# Substitutions in a nanobody against a Deinococcus CPCC domain protein

The target was a cysteine-rich CPCC domain-containing protein from Deinococcus.

Target sequence: MTEEEKRACRVCGLLDPPPYFPYGEDGFSWDFDICDCCGVMHGYEDITVEGARAYRQQWLAAGGVWQHPSSQPPPEQWDLQQQLSHIPTPFK

Starting nanobody, numbered sequentially along the chain: QVQLQESGGGLVQPGGSLRLSCAASGDISGVLISGWYRQSPGKQRELVATILDTGITAHVYSVKGRFTISRENAKNAWYLQMNSLKPEDTGVYYCHAVWSARDQSWGQGTQVTVSS

Predicted structure:
């Protein structure tokens, strides 16, 4: 898994600034934090590939809306499709 | 605040088995994530296994097929069955509970030593 893939939310592809890894270097050191974009808790809904995909399907069906803009606002040039491209390949 | 207490640690030979228990002081039906972590000397505390309130489990690769996590809400407890123990499994084992994104509790730890 690349460095960029380690930085990405497995649901929505949000990249936090380096050197932050929401699932740790080993992929099993979850921070239990809430993703500001999709709302997933790292280590709960996204603990399996199926869980990450199911949460993503629900989030996209609801419009793919940024869930916590007060905590972290979307970038000015935010593009949902570009962000989704950052999802690690096994979790796509 | 719910308190967690581990039991079942000890000294065991390679290839042996232990069963760790985590007893909670109160109702665990609201615990989203129940887990076991371990810490070896000179290393960071690391995940061993986790079980969600939905029954979904995850185990780290090094213990897959040897360790099994389980949870009994009626007994306010969860367990780690450790089979085919190896010297590298030696460490202090901690139980862990998550009620919300940032509301967590840890046990005090129980020593597991695997040596010939």
């Amino acid at each position: 898994m690349t460095e960029e893939e380690k930085r990405a939310c497995r649901v929505c592809g949000l990249l936090d600034p380096p050197p932050y890894f929401p699932y740790g270097e080993d992929g099993f050191s979850w921070d239990f934090d809430i993703c500001d974009c999709c709302g997933v808790m790292h280590g709960y809904e996204d603990i399996t590939v199926e869980g990450a995909r199911a949460y993503r399907q629900q989030w996209l069906a609801a419009g793919g809306v940024w869930q916590h803009p007060s905590s972290q606002p979307p970038p000015e040039q935010w593009d949902l499709q570009q962000q989704l491209s950052h999802i690690p390949t096994p979790f796509k | 605040q719910v308190q967690l207490q581990e039991s079942g640690g000890g000294l065991v030979q390679p290839g042996g088995s232990l069963r760790l228990s985590c007893a909670a002081s109160g109702d665990i039906s609201g615990v989203l994530i129940s887990g076991w972590y371990r810490q070896s000397p000179g290393k960071q505390r690391e995940l061993v296994a986790t079980i969600l309130d939905t029954g979904i489990t995850a185990h780290v690769y090094s213990v897959k097929g040897r360790f099994t996590i389980s949870r009994e809400n009626a007994k306010n407890a969860w367990y780690l069955q450790m089979n085919s123990l190896k010297p590298e499994d030696t460490g202090v084992y901690y139980c862990h509970a998550v009620w919300s994104a940032r509301d967590q509790s840890w046990g005090q730890g129980t020593q597991v030593t695997v040596s010939s």

Every structure and binding outcome here came from computation, and none was measured.

Mutant 1. Binding-wise, the Q104Y variant was predicted to be impaired. Gln104, in the binder's CDR3, had only grazed the target's Phe32. With tyrosine there, the complex could not be modelled reliably, so we had no contacts to explain the loss. The starting design remained the parent.

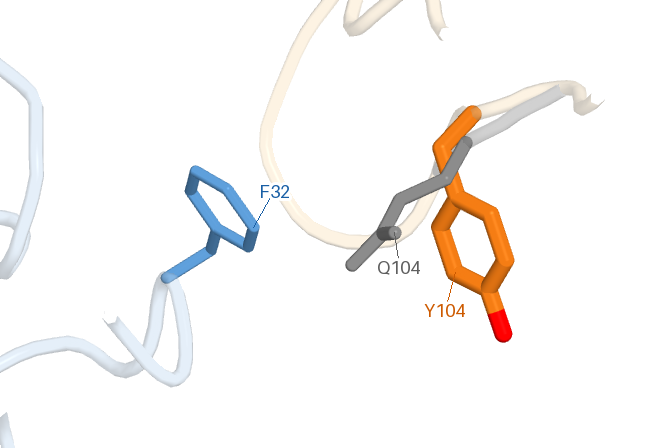
Q104Y near target Phe32, with the variant laid onto the earlier pose, the old side chain in gray, the new in orange and target residues in blue. Only one of the repeated predictions is pictured each time, with dashes for its possible hydrogen bonds; the description keeps to bonds found in a majority of the models.

Mutant 2. Applied to this binder, L52Y was predicted to be detrimental to binding. Leu52 in CDR2 had rested against Tyr44 and Ile47 in a target loop. The tyrosine version had no dependable pose, perhaps because a rigid ring fitted that spot less well than leucine. Leu52 stayed.

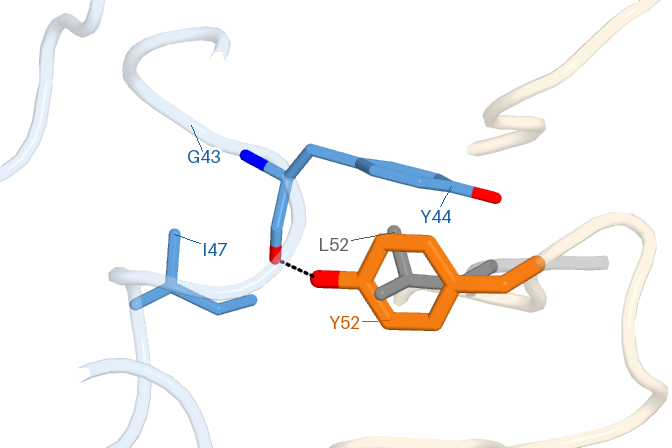
L52Y with target residues Gly43, Tyr44 and Ile47.

Mutant 3. S100T yielded a binder predicted to grip the target more firmly than the parent. Ser100 in CDR3 had brushed the target's Met41, and threonine made no lasting contact. Elsewhere, the binder's Ile56 gained packing against Ile47, its Tyr61 met Phe28, and its Arg102 hydrogen-bonded to the backbone of Phe32. Its Ala58 and Ala101 lost touch with target Ile47 and Ile34, respectively. The benefit therefore looked indirect, possibly because branched threonine adjusted the loop's shape. This became the parent.

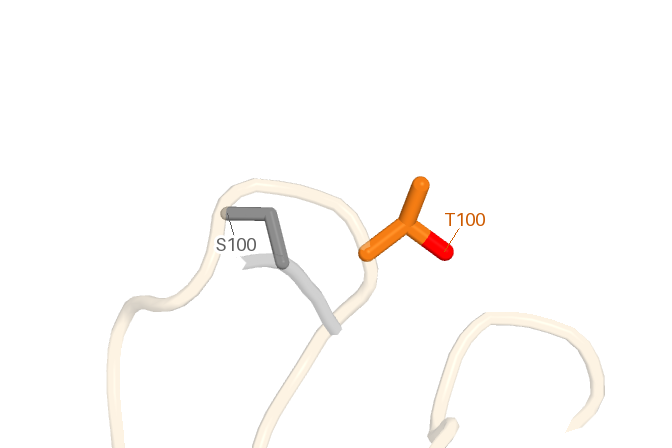
S100T, with no target residue close enough to be drawn.

Mutant 4. The predicted affinity with L32K trailed that of the parent. The binder's Leu32, in CDR1, had lain against the target's Tyr44, and lysine did the same. The contacts thus left the drop unexplained, though a flexible, charged chain may have been a poorer match for the ring. We kept leucine.

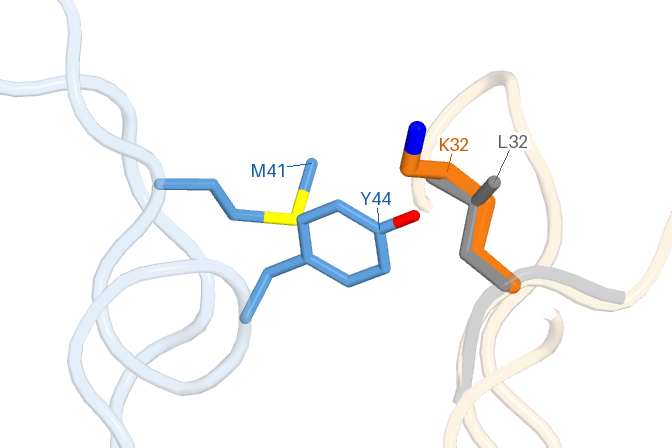
L32K beside target Met41 and Tyr44.

Mutant 5. Next came V98I, computed to bind much more weakly than the parent. Val98 in CDR3 had pressed on the target's Phe32, and isoleucine left no trustworthy model of the complex. One added carbon, on a side chain still branched next to the backbone, may have been awkward to accommodate. It was discarded.

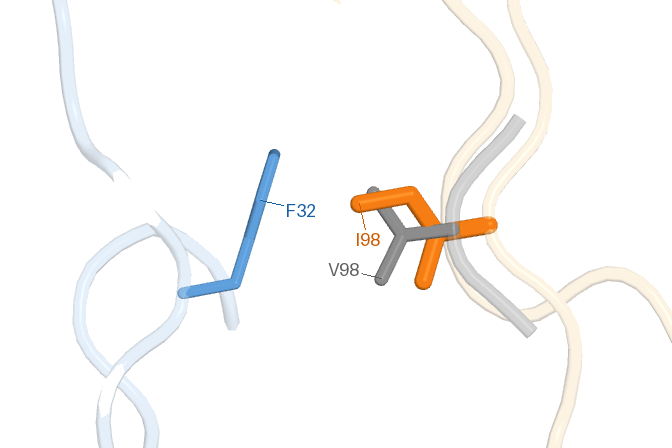
V98I next to target Phe32.

Mutant 6. With V98L, binding was expected to be better. Where valine had touched only the target's Phe32, leucine reached both Phe32 and Met41. Leucine and isoleucine are the same size, so shape probably mattered: branching one carbon farther out seemed to let leucine cover both hydrophobic partners. The parent now carried S100T and V98L.

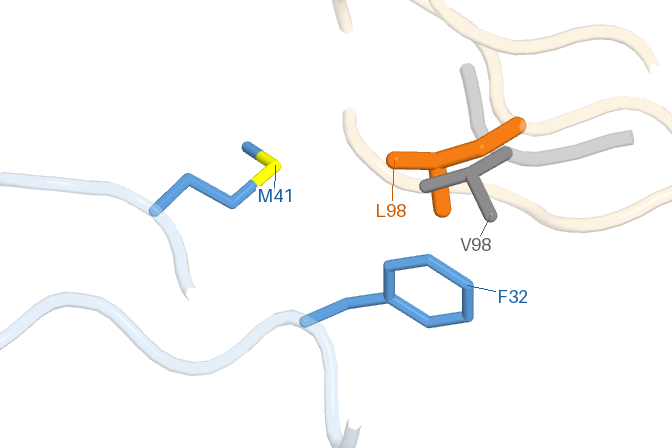
V98L with target Phe32 and Met41.

Mutant 7. In predicted binding, the R102Y variant was severely impaired. Arg102 in CDR3 had formed a salt bridge with the target's Asp33, hydrogen-bonded to its Phe32 backbone and leaned on its Met41. Tyrosine gave no credible pose. A neutral ring could not replace the charge pairing, which plausibly contributed, and arginine was retained.

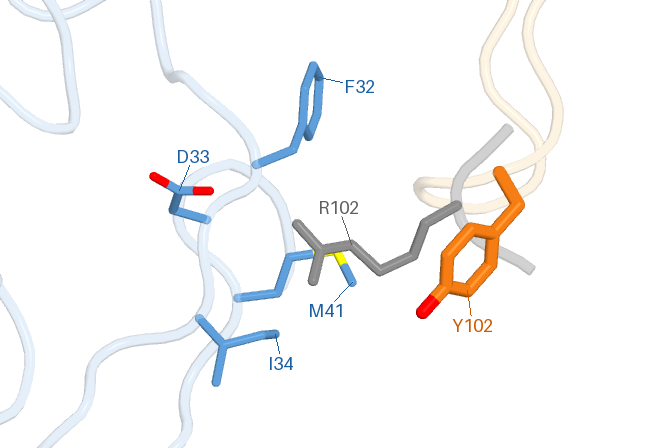
R102Y among target Phe32, Asp33, Ile34 and Met41.

Mutant 8. Q104E was predicted to be highly detrimental to binding. In this parent, the binder's Gln104 lay against the target's Phe32, whereas glutamate held no consistent contact. The two are nearly the same shape, so a negative charge near this acidic target may have been the trouble. The parent stood.

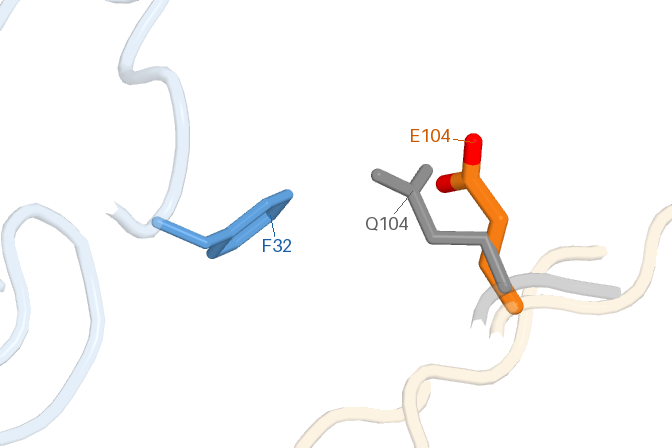
Q104E near target Phe32.

Mutant 9. L98Y gave a binder predicted to hold the target far less firmly. The binder's Leu98 had spanned target Phe32 and Met41, but with tyrosine the placement of the nanobody became uncertain. A site that accepted leucine yet rejected isoleucine presumably had little room for a large ring. Leucine remained.

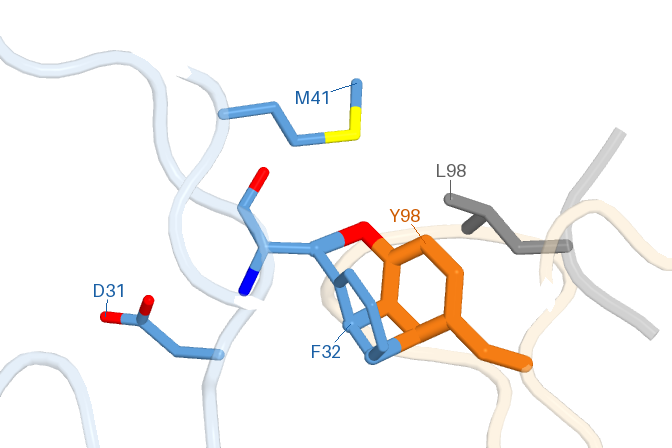
L98Y with target Asp31, Phe32 and Met41.

Mutant 10. The affinity computed for H96I fell far below the parent's. His96 in CDR3 had sat against the target's Phe32, and isoleucine did not reliably reach the target. The binder's Ala58 picked up Trp30, but its Thr50 lost Trp30, its Tyr61 lost Phe28, and its Arg102 lost the backbone hydrogen bond. Histidine's flat ring may have helped seat the wider interface, and we kept it.

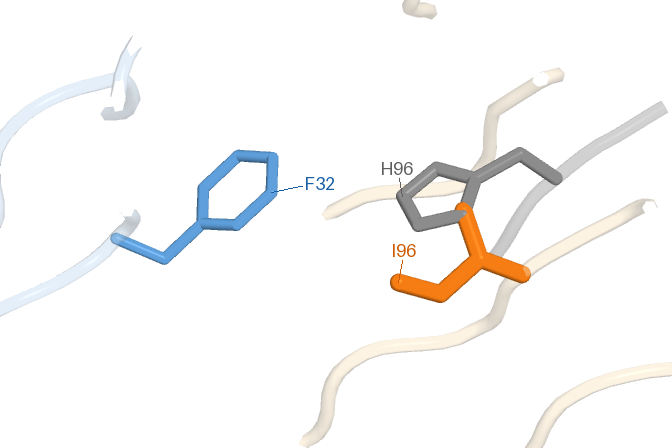
H96I beside target Phe32.

Mutant 11. We evaluated L32I, which in the models bound much more weakly than the parent. At this CDR1 position, leucine had touched the target's Tyr44, while isoleucine touched both Tyr44 and Met41. The extra contact did not account for the result. Since lysine had also lost, leucine's particular shape may have mattered, and it stayed.

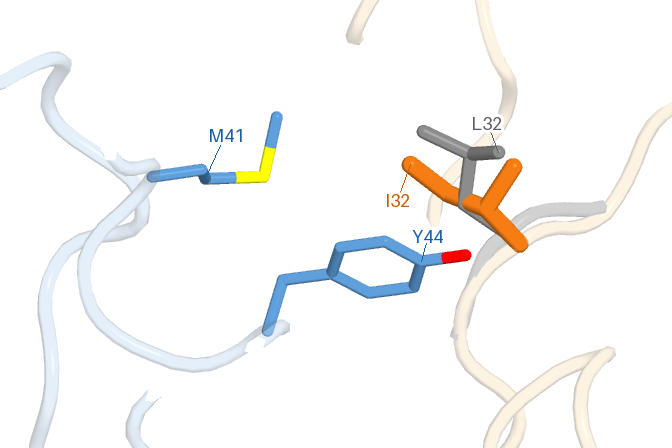
L32I with target Met41 and Tyr44.

Mutant 12. Once A101P was made, binding was predicted to be better. Ala101 in the parent's CDR3 had no persistent contact, whereas proline nestled against the target's Ile34 and Met41. The binder's Arg102 gave up its backbone hydrogen bond and its Met41 contact, and its Gln104 eased away from Phe32. Proline's compact nonpolar ring, perhaps also stiffening the loop, apparently outweighed those losses. A101P joined the parent.

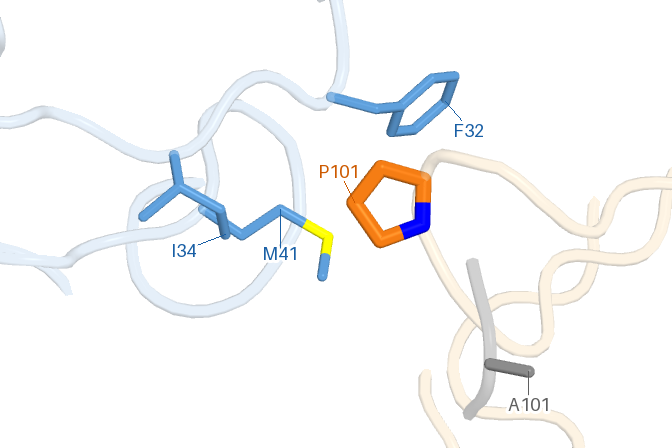
A101P with target Phe32, Ile34 and Met41, the old binder laid onto the new pose.

Mutant 13. For binding, the P101W variant was modelled as impaired. Proline's contacts with target Ile34 and Met41 disappeared, and tryptophan found no regular partner. The binder's Arg102 regained its backbone hydrogen bond and Met41 contact, and its Leu32 also reached Met41, yet these did not compensate. Like alanine, tryptophan seemed to leave proline's niche unfilled, so Pro101 was kept.

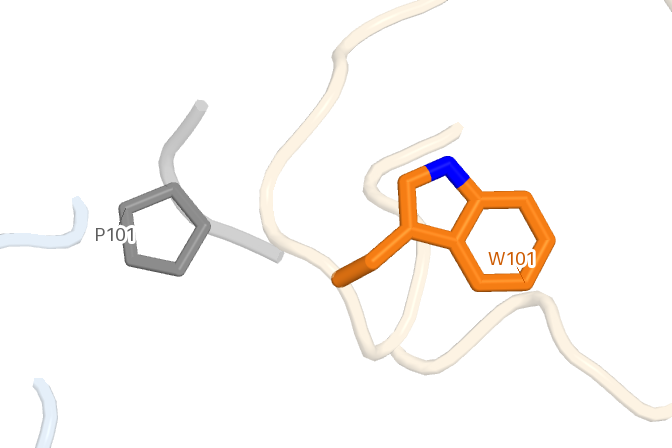
P101W, with the old binder laid onto the new pose and no target residue near enough to be drawn.

Mutant 14. On this parent, Q104V was predicted to harm binding greatly. The binder's Gln104 had only skimmed the target's Phe32, and valine made no sustained contact. Farther away, the binder's Ile56 lost Ile47 and its Tyr61 lost Phe28. With three different replacements all losing, glutamine may have supported the loop in a way its light contact did not reveal. It stayed.

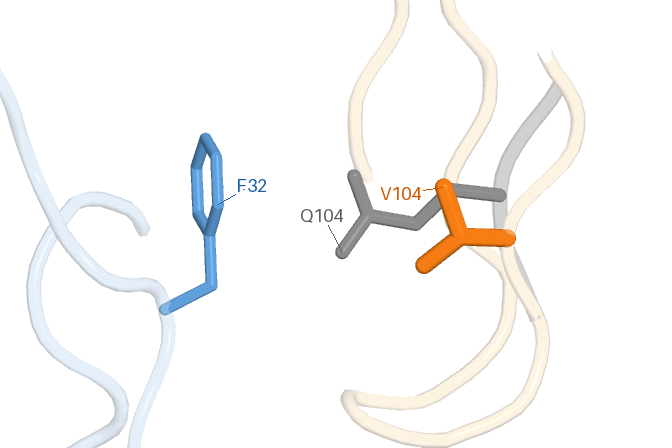
Q104V near target Phe32.

Mutant 15. L98Y, now tried with Pro101 present, again yielded a binder with a far looser predicted grip. Leucine had still covered target Phe32 and Met41, and tyrosine again gave no reliable pose. The nearby proline had evidently not made the ring acceptable, and the parent was unchanged.

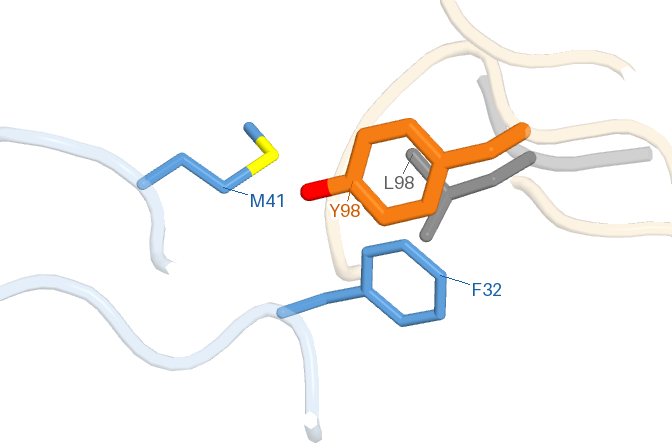
L98Y in the Pro101 parent, with target Phe32 and Met41.

Mutant 16. The expected affinity with D53Q lagged far behind the parent's. Asp53 in CDR2 had both rested on the target's Tyr44 and hydrogen-bonded to it. With glutamine, no convincing complex emerged. Glutamine can form hydrogen bonds too, so aspartate's shorter reach or its charge probably mattered. We retained Asp53.

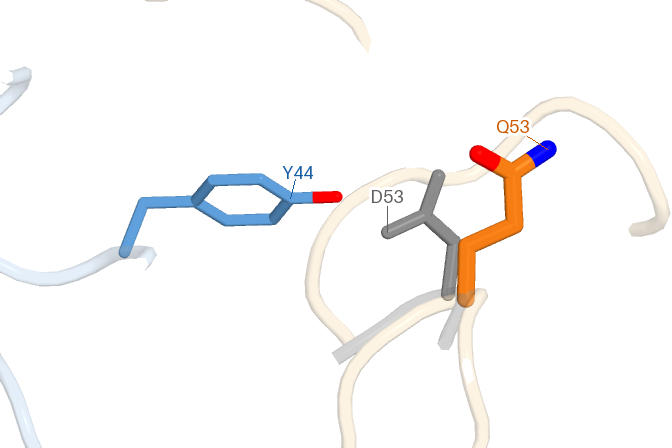
D53Q beside target Tyr44.

Mutant 17. Next was I56Y, predicted to bind much more weakly than the parent. Ile56 in CDR2 had packed against the target's Ile47, while tyrosine lay against its Glu50 instead. Trading a hydrophobic pairing for contact with a charged residue was the likely cost. Isoleucine stayed.

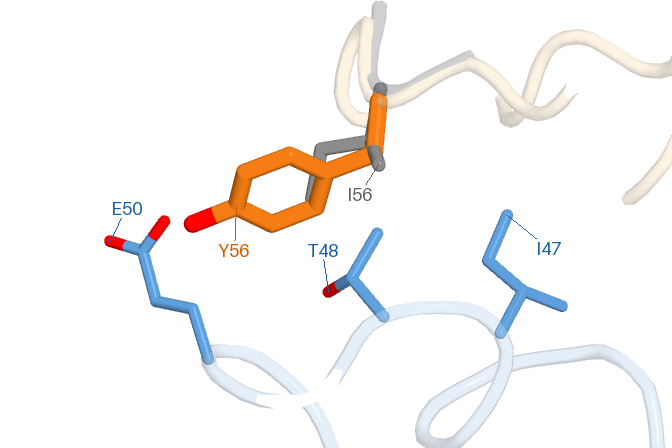
I56Y with target Ile47, Thr48 and Glu50.

Mutant 18. With I33Y, binding was expected to be far poorer. The binder's Ile33, in CDR1, had bridged the target's Phe32 and Tyr44. Tyrosine hydrogen-bonded to Trp30 and touched Trp30, Phe32 and Gly43, but it lost Tyr44 and the nanobody shifted on the target. The larger ring seemed to win its contacts by displacing the binder, and it was not adopted.

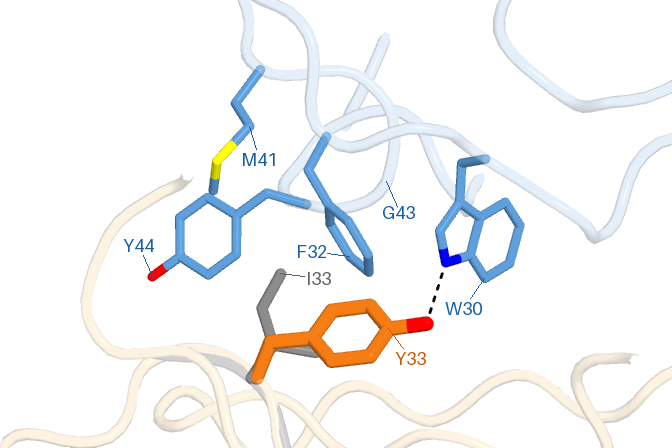
I33Y among target Trp30, Phe32, Met41, Gly43 and Tyr44.

Mutant 19. Binding-wise, the T50Y variant was predicted to be badly impaired. Thr50 in CDR2 had sat against the target's Trp30. Tyrosine instead met target Phe32 and Ile47 and hydrogen-bonded to the Gly43 backbone, while the binder's Tyr61 lost Phe28 and its His96 lost Phe32. The added bulk appeared to disturb the surrounding fit, so the parent stood.

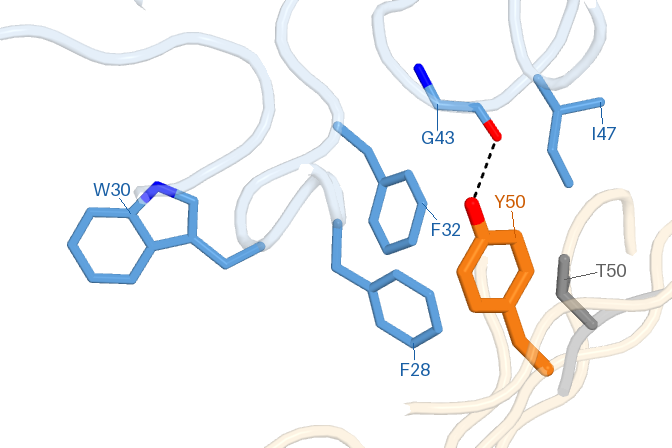
T50Y with target Phe28, Trp30, Phe32, Gly43 and Ile47.

The best design overall was mutant 12, carrying V98L, S100T and A101P, all in CDR3. It had a confidently modelled interface and was predicted to bind far better than the starting nanobody.

Its sequence was: QVQLQESGGGLVQPGGSLRLSCAASGDISGVLISGWYRQSPGKQRELVATILDTGITAHVYSVKGRFTISRENAKNAWYLQMNSLKPEDTGVYYCHALWTPRDQSWGQGTQVTVSS

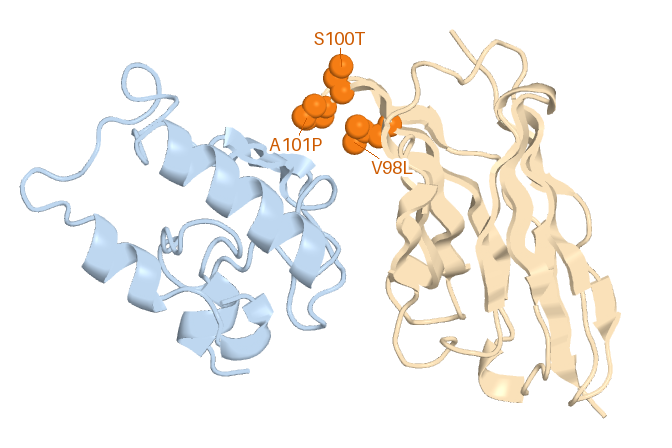
The whole final complex, with the target in pale blue, the binder in pale orange and the side chains that differ from the start as orange spheres.

So what did this target want? The predictions favored closely fitted, mostly aliphatic side chains over its hydrophobic surface. In CDR3, that meant leucine at 98 on target Phe32 and Met41, and proline at 101 on Ile34 and Met41, with His96 adding a flat ring against Phe32. Around the target's Tyr44, they favored the binder's Leu32, Ile33 and Leu52, with Asp53 supplying a hydrogen bond. The binder's Leu52 and Ile56 covered target Ile47, and its small Thr50 met Trp30. Its framework residues Leu47, Val60 and Tyr61 covered the Phe28 and Trp30 loop, though they were never varied.

Threonine at binder position 100 and glutamine at 104 were preferred despite little direct contact. Arginine was preferred at 102 when tested, although its salt bridge was not among the final contacts.

The predictions argued against adding bulky aromatics, since every new tyrosine or tryptophan lost. They also disfavored new charges at binder positions 32 and 104, and isoleucine where leucine fitted. Above all, they favored contacts that suited the existing pose over extra ones that disturbed it.